# Designing a minibinder against an actinomycete thioesterase domain

The target is a thioesterase domain-containing protein from Actinomycetes. Its binding site combines a helical face with the edge of a neighbouring β-sheet.

Target sequence: MVATMPVSGNTQLQHMLHGGASAVLAESLGSLGAALHAGEGRIAVGVDINATHHLPVRSGTVTGVATALHLGGTTASYEVVITDEAGRRVCTARITCAIHGRRKRG

Starting binder, 76 residues: MSFEEVKKKSLEFFKKVDPNIVKVLEKLGIQPILIAAKKDKDGKSYPKLAAHFAPKDISEEELKKALEKVEKILEQ

Folding the sequences together gives this model.
Amino acid sequence: MVATMPVSGNTQLQHMLHGGASAVLAESLGSLGAALHAGEGRIAVGVDINATHHLPVRSGTVTGVATALHLGGTTASYEVVITDEAGRRVCTARITCAIHGRRKRG
Amino acid sequence: MSFEEVKKKSLEFFKKVDPNIVKVLEKLGIQPILIAAKKDKDGKSYPKLAAHFAPKDISEEELKKALEKVEKILEQ
Repeated sequence: MVATMPVSGNTQLQHMLHGGASAVLAESLGSLGAALHAGEGRIAVGVDINATHHLPVRSGTVTGVATALHLGGTTASYEVVITDEAGRRVCTARITCAIHGRRKRG
Repeated sequence: MSFEEVKKKSLEFFKKVDPNIVKVLEKLGIQPILIAAKKDKDGKSYPKLAAHFAPKDISEEELKKALEKVEKILEQ
């Protein structure tokens, strides 16, 4: 899977990439990890997110790494670190998801 | 799989997880370029995922660099 951010007109991208954008990217990656862990027939629902913005993003690309902190039957937690093109840490996040039943409950 | 197919599949995965997150990313002009997940040895868990986030019009050369970076991260 691939994520992109627009890189046109410098100024707008820079404003979009500091704190708020990094948190959205971190949340999406951690939630994807929880969903993959939950597997077919179950859903992962975000119940807690904590994100810290360390540095502004100066370039158009970032890399996210999600590492599992806990992979259980009813919860999954990931730490997500977002780095810039130079490898500097711009965001650190923790995403916890609750994992629900095999099918949508009626 | 072609570069365009990878981008399309990435969006499909995010849509399945949370359509609201996808809407926010689209409004910001953000598209996942490459997301990879490492399965553990029993094939049941995903201890590590990596993704590269870049603009929609990123060149193929930049994507190749991103792929190499993601693969290196997952090998650690």

The target's helical face runs from Ala21 to His37, and its edge strand from Val62 to Ala68. The starting binder lays its first two helices against that face and pairs its second strand with the edge.

All structures and effects on binding described here come from computation, not experiment. Each mutant is made from, and compared with, the current lead, which is initially the starting binder. Substitutions are always in the binder.

## Mutant 1

Problem: Would isoleucine in place of Leu25, with leucine in place of Ala51, change how the binder holds the target?

Solution: Yes, it is predicted to bind more weakly, so the lead stays. In the binder's second helix, position 25 loses its faint contact with target Leu25 and Ser28. In the second strand, Leu51 keeps alanine's contact with target Leu29 and backbone hydrogen bond to Gly64. The binder shifts, and neither substitution can be blamed separately here.

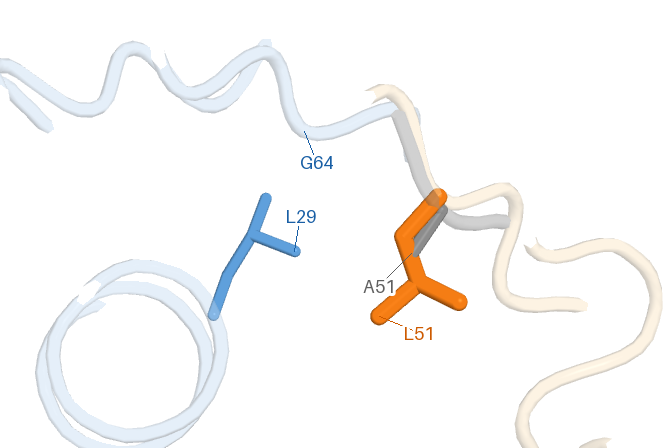
Leucine in place of Ala51 beside target Leu29 and Gly64, with the old side chain gray, the new one orange and target residues blue. Here and below, any dashes link polar atoms that lie close in one sampled model; the discussion ignores those that don't recur across predictions.

## Mutant 2

Problem: Is predicted binding lower or higher with tryptophan in place of Lys7 and leucine in place of Pro47?

Solution: Lower, and both are dropped. Position 7, in the first helix, makes no lasting target contact either way. Leu47 gives up proline's backbone bond to target Ala68 and only grazes Leu36 and Tyr78. As the binder moves, its Tyr46 also loses hold of those two residues, suggesting that this end of the strand loosens.

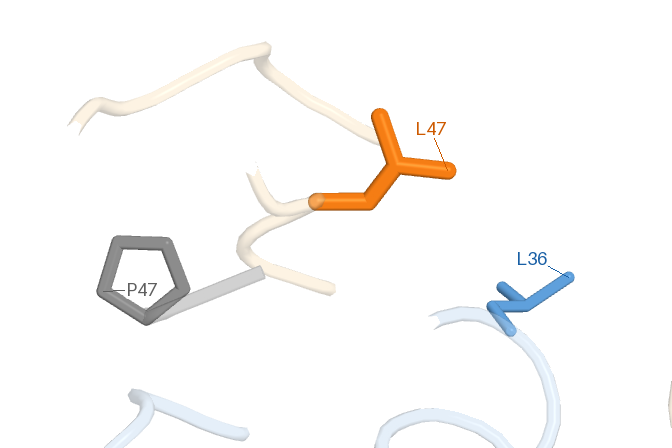
Leucine in place of Pro47 near target Leu36, with the old binder overlaid on the new pose.

## Mutant 3

Problem: What are glutamate in place of Phe13 and phenylalanine in place of Leu63 likely to do to binding?

Solution: Likely enhance it, and this becomes the current lead. In the first helix, Phe13 rested on target Leu32, whereas Glu13 only brushes Leu32 and Leu36. Position 63, in the third helix, has no stable target contact before or after. The binder resettles, with its Leu34 replacing Ile35 against target Leu32. These contacts do not reveal which substitution helps.

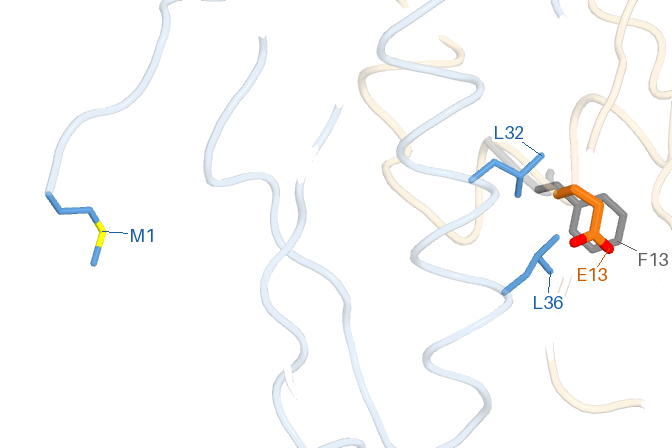
Glutamate in place of Phe13, with target Met1, Leu32 and Leu36.

## Mutant 4

Problem: Do histidine in place of Ile21 and leucine in place of Ala51 make this a weaker binder?

Solution: Yes, far weaker in the prediction, so neither is kept. In the second helix, His21 trades isoleucine's packing against target Ser28 for a hydrogen bond, and touches Val24. Leu51 reaches target Leu29. However, binder Phe14 and Leu34 both lose target Leu32, so the added bulk may disturb the surrounding fit.

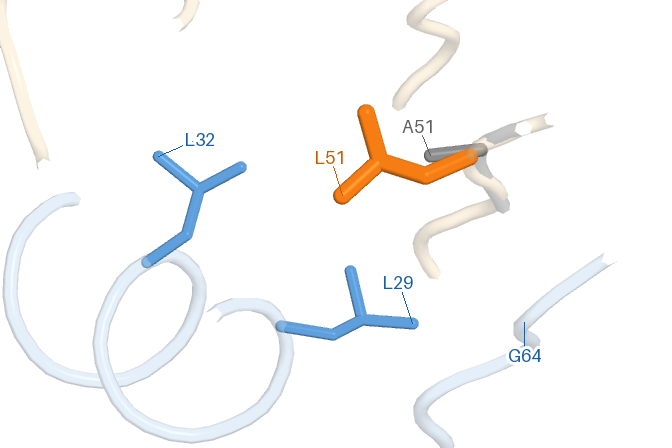
Leucine in place of Ala51, with target Leu29, Leu32 and Gly64.

## Mutant 5

Problem: Would asparagine in place of Pro47, with proline in place of Lys48, alter binding?

Solution: Yes, the modelled binding is weaker, and the lead stands. The binder docks differently: position 47's backbone bond to target Ala68 and position 48's contact with Val65 disappear. Both new residues meet target Leu36, and Pro48 also meets Met1. Proline lacks a backbone NH and may disrupt the strand here, though its effect is not isolated.

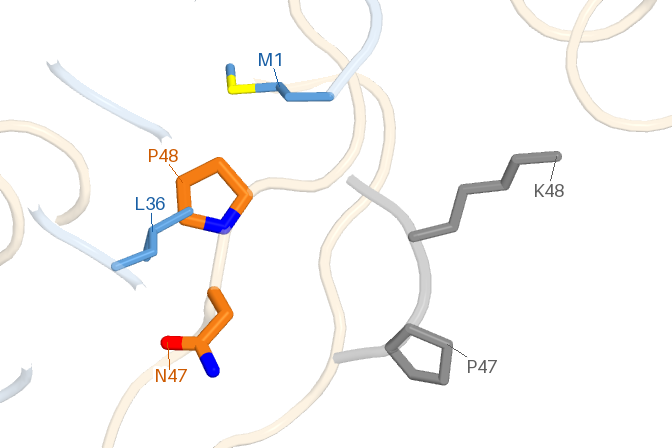
Asparagine in place of Pro47 and proline in place of Lys48 near target Met1 and Leu36, with the old binder overlaid on the new pose.

## Mutant 6

Problem: Is computed binding lower or higher after putting tryptophan in place of Leu49 and isoleucine in place of Leu74?

Solution: Lower, so both are discarded. In the second strand, Trp49 keeps leucine's contacts with target Leu29 and Gly33 and its backbone bond to Ala66, while adding packing against Leu32 and Ala66. In the third helix, position 74 loses a slight touch on target Val65. The large ring may crowd the site, but either substitution could be responsible.

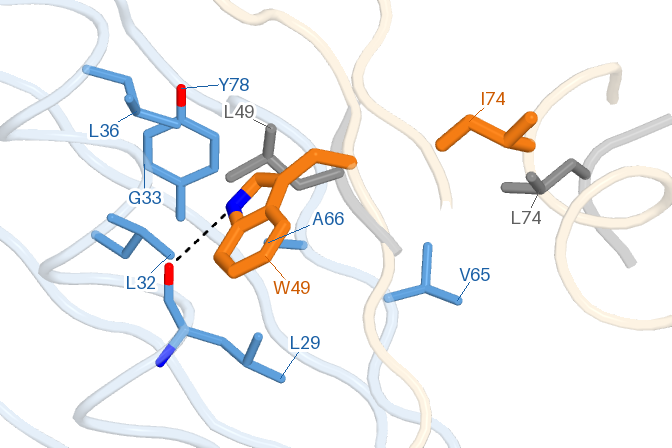
Tryptophan in place of Leu49 and isoleucine in place of Leu74, with target Leu29, Leu32, Gly33, Val65 and Ala66.

## Mutant 7

Problem: What is isoleucine in place of Pro47 likely to do to binding?

Solution: Likely strengthen it, making this the current lead. The backbone bond to target Ala68 persists, unlike in the mutants carrying leucine or asparagine here alongside another substitution. Elsewhere, binder Val17 gains target Ala35 and binder Leu49 loses Gly33. Isoleucine adds no clear contact itself, but its β-branched side chain favors strands and may steady the pairing.

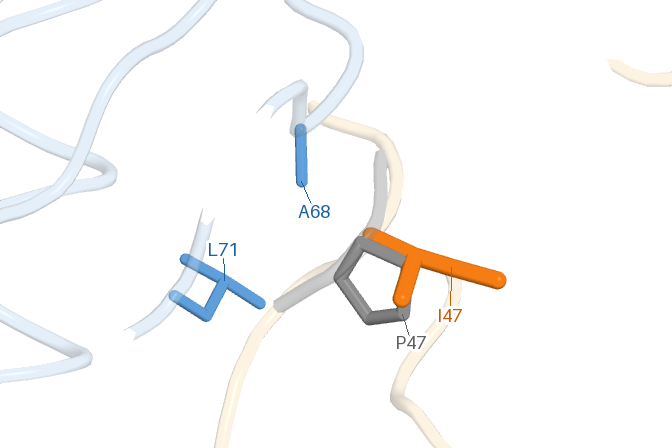
Isoleucine in place of Pro47, with target Ala68 and Leu71.

## Mutant 8

Problem: Do tyrosine in place of Ser45 and valine in place of Phe53 weaken this binder?

Solution: Yes, predicted binding is much weaker, and the lead is retained. In the loop before the second strand, Tyr45 touches target His37 and Leu71 but loses serine's hydrogen bond to His37. Within the strand, Val53 keeps the backbone bond to target Val62 and the contact with Leu25, yet no longer packs against Val62. Either loss could matter.

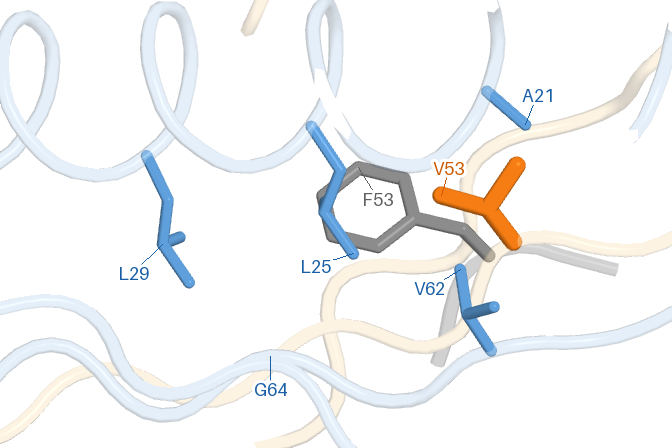
Valine in place of Phe53, with target Ala21, Leu25, Leu29, Val62 and Gly64.

## Mutant 9

Problem: Would proline in place of Ile47, with leucine in place of Phe53, leave binding any different?

Solution: Yes, it is expected to be far weaker, so neither carries forward. Pro47 still bonds to target Ala68, and Leu53 retains phenylalanine's partners, target Leu25 and Val62. However, binder Phe14 loses target Leu29 and Leu32. Restoring proline undoes an earlier gain, so this pair cannot establish the cost of leucine.

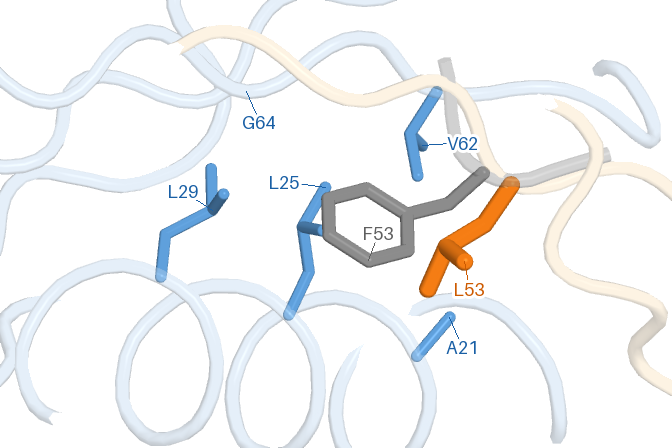
Leucine in place of Phe53, with target Ala21, Leu25, Leu29, Val62 and Gly64.

## Mutant 10

Problem: Is predicted binding lower or higher with only leucine in place of Phe53?

Solution: Much lower, and Phe53 stays. Leucine keeps target Leu25, Val62 and the backbone bond, and even reaches Ala21, but binder Phe14 again loses target Leu29 and Leu32. This substitution alone is enough for a large drop. The broad phenyl ring probably fills the space between the target's helix and strand in a way that seats the rest of the binder.

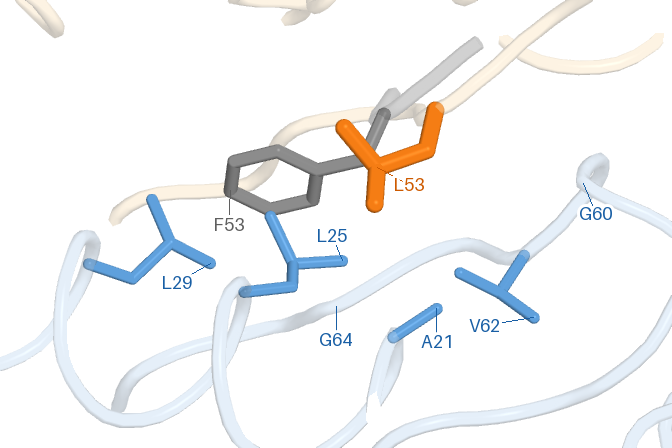
Leucine in place of Phe53, with target Ala21, Leu25, Leu29, Gly60 and Val62.

## Mutant 11

Problem: What is leucine in place of Pro55 likely to do to binding?

Solution: Likely diminish it greatly, so proline remains. At the end of the second strand, Pro55 lies against the target's loop residue Gly60. Leucine exchanges that packing for a backbone hydrogen bond to the same residue. Proline's rigid ring may fix the strand's end in a shape worth more than the new bond.

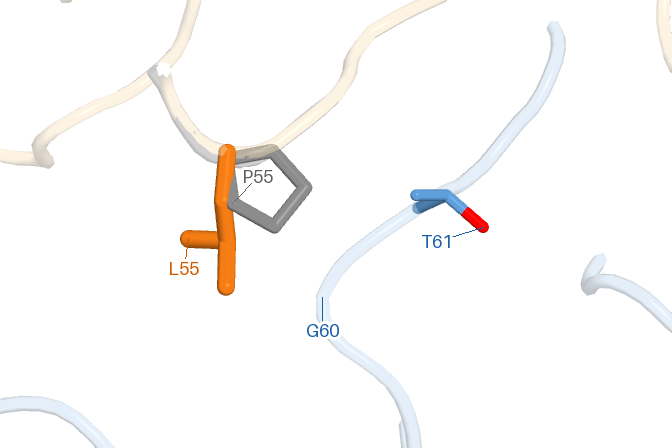
Leucine in place of Pro55, with target Gly60 and Thr61.

## Mutant 12

Problem: Does arginine in place of Tyr46 make this binder weaker?

Solution: No, computed binding is essentially unchanged, and the lead keeps tyrosine. Both residues at this loop position lean on target Leu36 and hydrogen-bond through their backbone to Tyr78. That bond needs no particular side chain, and arginine's long aliphatic stem can plausibly stand in for the ring.

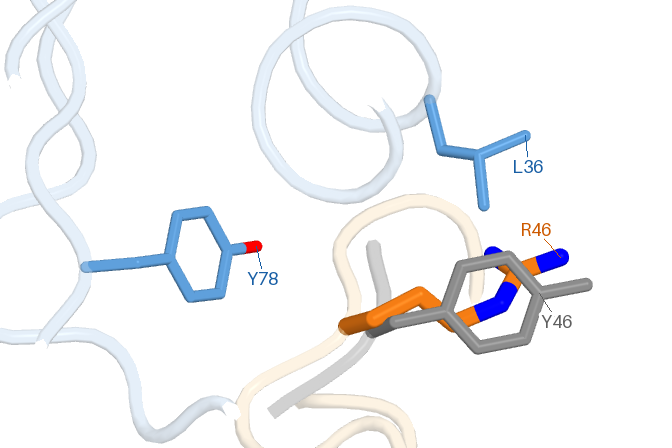
Arginine in place of Tyr46, with target Leu36 and Tyr78.

## Mutant 13

Problem: Would phenylalanine in place of Leu25 change how the binder holds the target?

Solution: Yes, it is predicted to bind more strongly and becomes the current lead. The binder's leucine only skims the target's own Leu25, whereas phenylalanine settles against it, although binder Val17 loses target Ala35. The larger ring seems to close a hydrophobic gap. Consistent with this, the isoleucine in mutant 1 does not reach across.

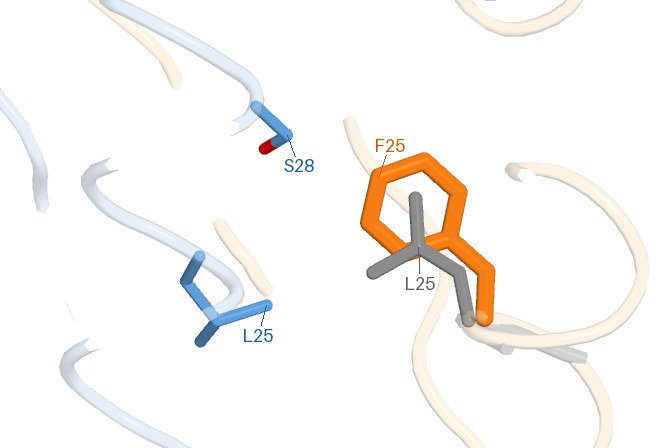
Phenylalanine in place of Leu25, with target Leu25 and Ser28.

## Mutant 14

Problem: Is modelled binding lower or higher after putting isoleucine in place of Phe14?

Solution: Far lower, so the lead is unchanged. From the binder's first helix, Phe14 covers target Ser28, Leu29 and Leu32. Isoleucine manages only a glancing contact with Leu32. Hydrophobicity alone appears insufficient without the ring's reach and breadth.

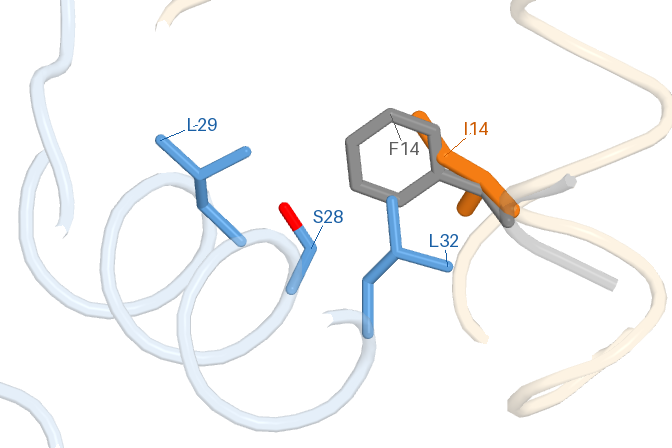
Isoleucine in place of Phe14, with target Ser28, Leu29 and Leu32.

## Mutant 15

Problem: What is tryptophan in place of Val17 likely to do to binding?

Solution: Likely reduce it, and valine is kept. Val17, in the first helix, sits against target Ser31 and Leu32. Tryptophan spreads over target Glu27, Ser28, Ser31 and Ala35 but gives up Leu32. Covering this more polar surface probably does not repay the lost hydrophobic fit.

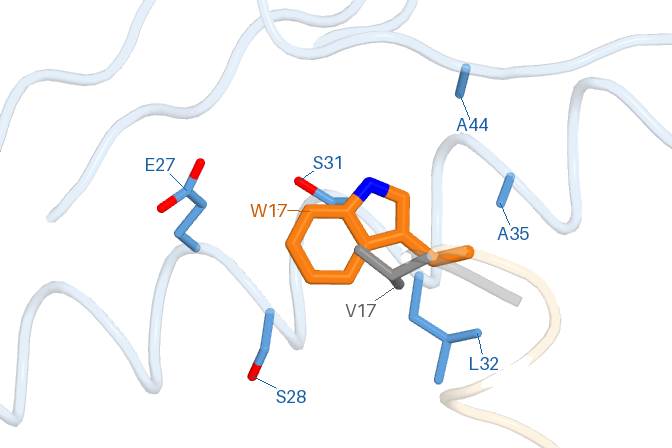
Tryptophan in place of Val17, with target Glu27, Ser28, Ser31, Leu32 and Ala35.

## Mutant 16

Problem: Does valine in place of Phe14 weaken this binder?

Solution: Yes, the predicted loss is large, and Phe14 stays. Valine makes no persistent target contact, giving up target Ser28, Leu29 and Leu32 altogether. As with isoleucine, a shorter side chain appears unable to span the distance between the helices.

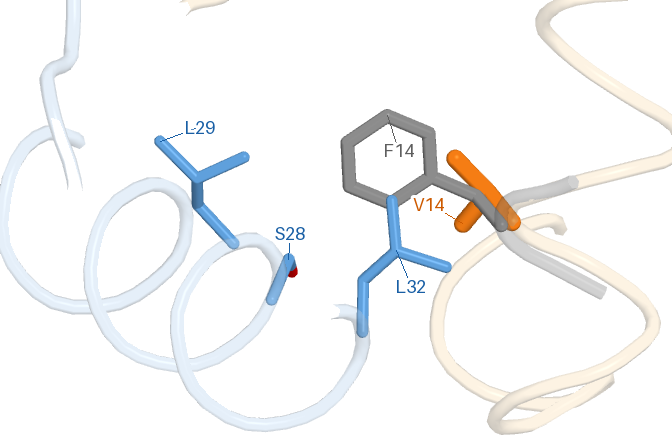
Valine in place of Phe14, with target Ser28, Leu29 and Leu32.

## Mutant 17

Problem: Would leucine in place of Ala51, on its own, alter binding?

Solution: Yes, it is expected to weaken it, so alanine remains. Leucine preserves the backbone bond to target Gly64 and adds contact with Leu29, but binder Leu34 and Leu49 both lose target Leu32. It may act as a wedge, which would also fit the declines in mutants 1 and 4.

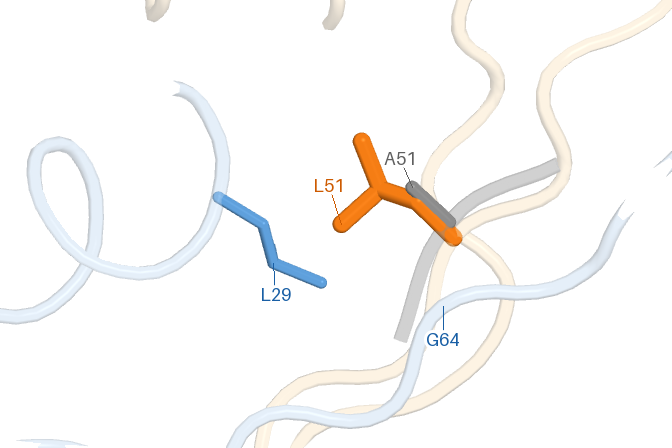
Leucine in place of Ala51, with target Leu29 and Gly64.

## Mutant 18

Problem: Is computed binding lower or higher with glutamine in place of Phe14?

Solution: Much lower, and the lead holds. Glutamine hydrogen-bonds to target Ser28 but abandons the ring's packing against Ser28, Leu29 and Leu32. The binder slides, and its Ser45 loses target His37. A polar link seems a poor exchange for covering the leucines.

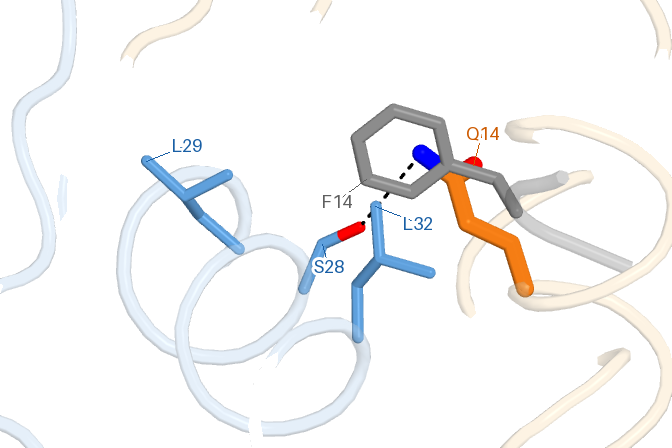
Glutamine in place of Phe14, with target Ser28, Leu29 and Leu32.

## Mutant 19

Problem: What are histidine in place of Phe53 and alanine in place of Lys69 likely to do to binding?

Solution: Likely diminish it sharply, so neither is adopted. His53 keeps its packing and backbone bond with target Val62 but loses target Leu25, as does binder Phe25. In the third helix, position 69 loses a marginal contact with target Glu85. The smaller, more polar ring is the likelier cause, given the other results at position 53, but it is not tested alone.

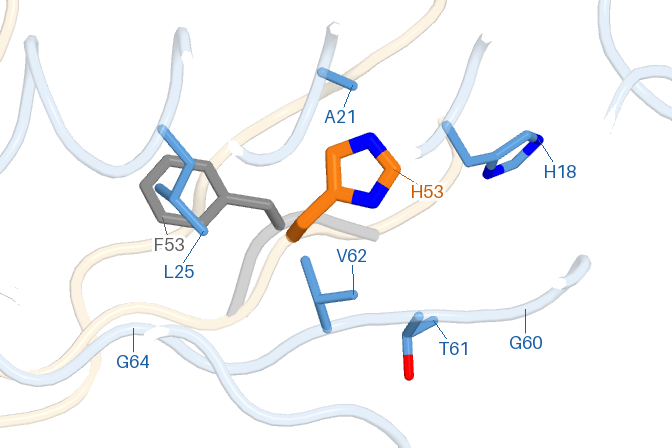
Histidine in place of Phe53, with target Ala21, Leu25, Thr61 and Val62.

## What this target wants from a binder

The best design is mutant 13, with a confidently modelled interface and far better predicted binding than the start. It carries glutamate in place of Phe13, phenylalanine in place of Leu25, isoleucine in place of Pro47 and phenylalanine in place of Leu63.

Final binder: MSFEEVKKKSLEEFKKVDPNIVKVFEKLGIQPILIAAKKDKDGKSYIKLAAHFAPKDISEEEFKKALEKVEKILEQ

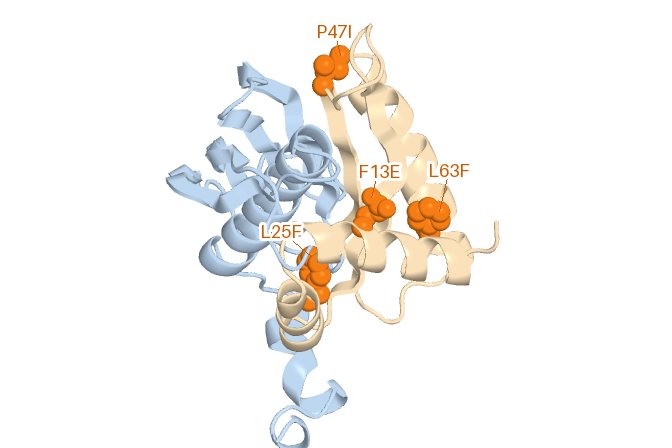
The final complex, with the target pale blue, the binder pale orange and side chains that differ from the start as orange spheres.

The predictions favor phenylalanine at three binder positions: 14 over target Ser28, Leu29 and Leu32, 53 against target Leu25 and Val62, and 25 against target Leu25. They also favor an intact edge strand, with binder positions 47, 49, 51 and 53 backbone-bonded to target Ala68, Ala66, Gly64 and Val62. Isoleucine suits position 47, small alanine suits 51 and rigid proline suits 55. Compact valine fits at 17, while 46 accepts tyrosine or arginine. Glu13 and Phe63 are supported only as a pair.

The predictions argue against smaller or more polar residues at 14 and 53, extra bulk at 17 and 51, and trading close packing for a lone hydrogen bond.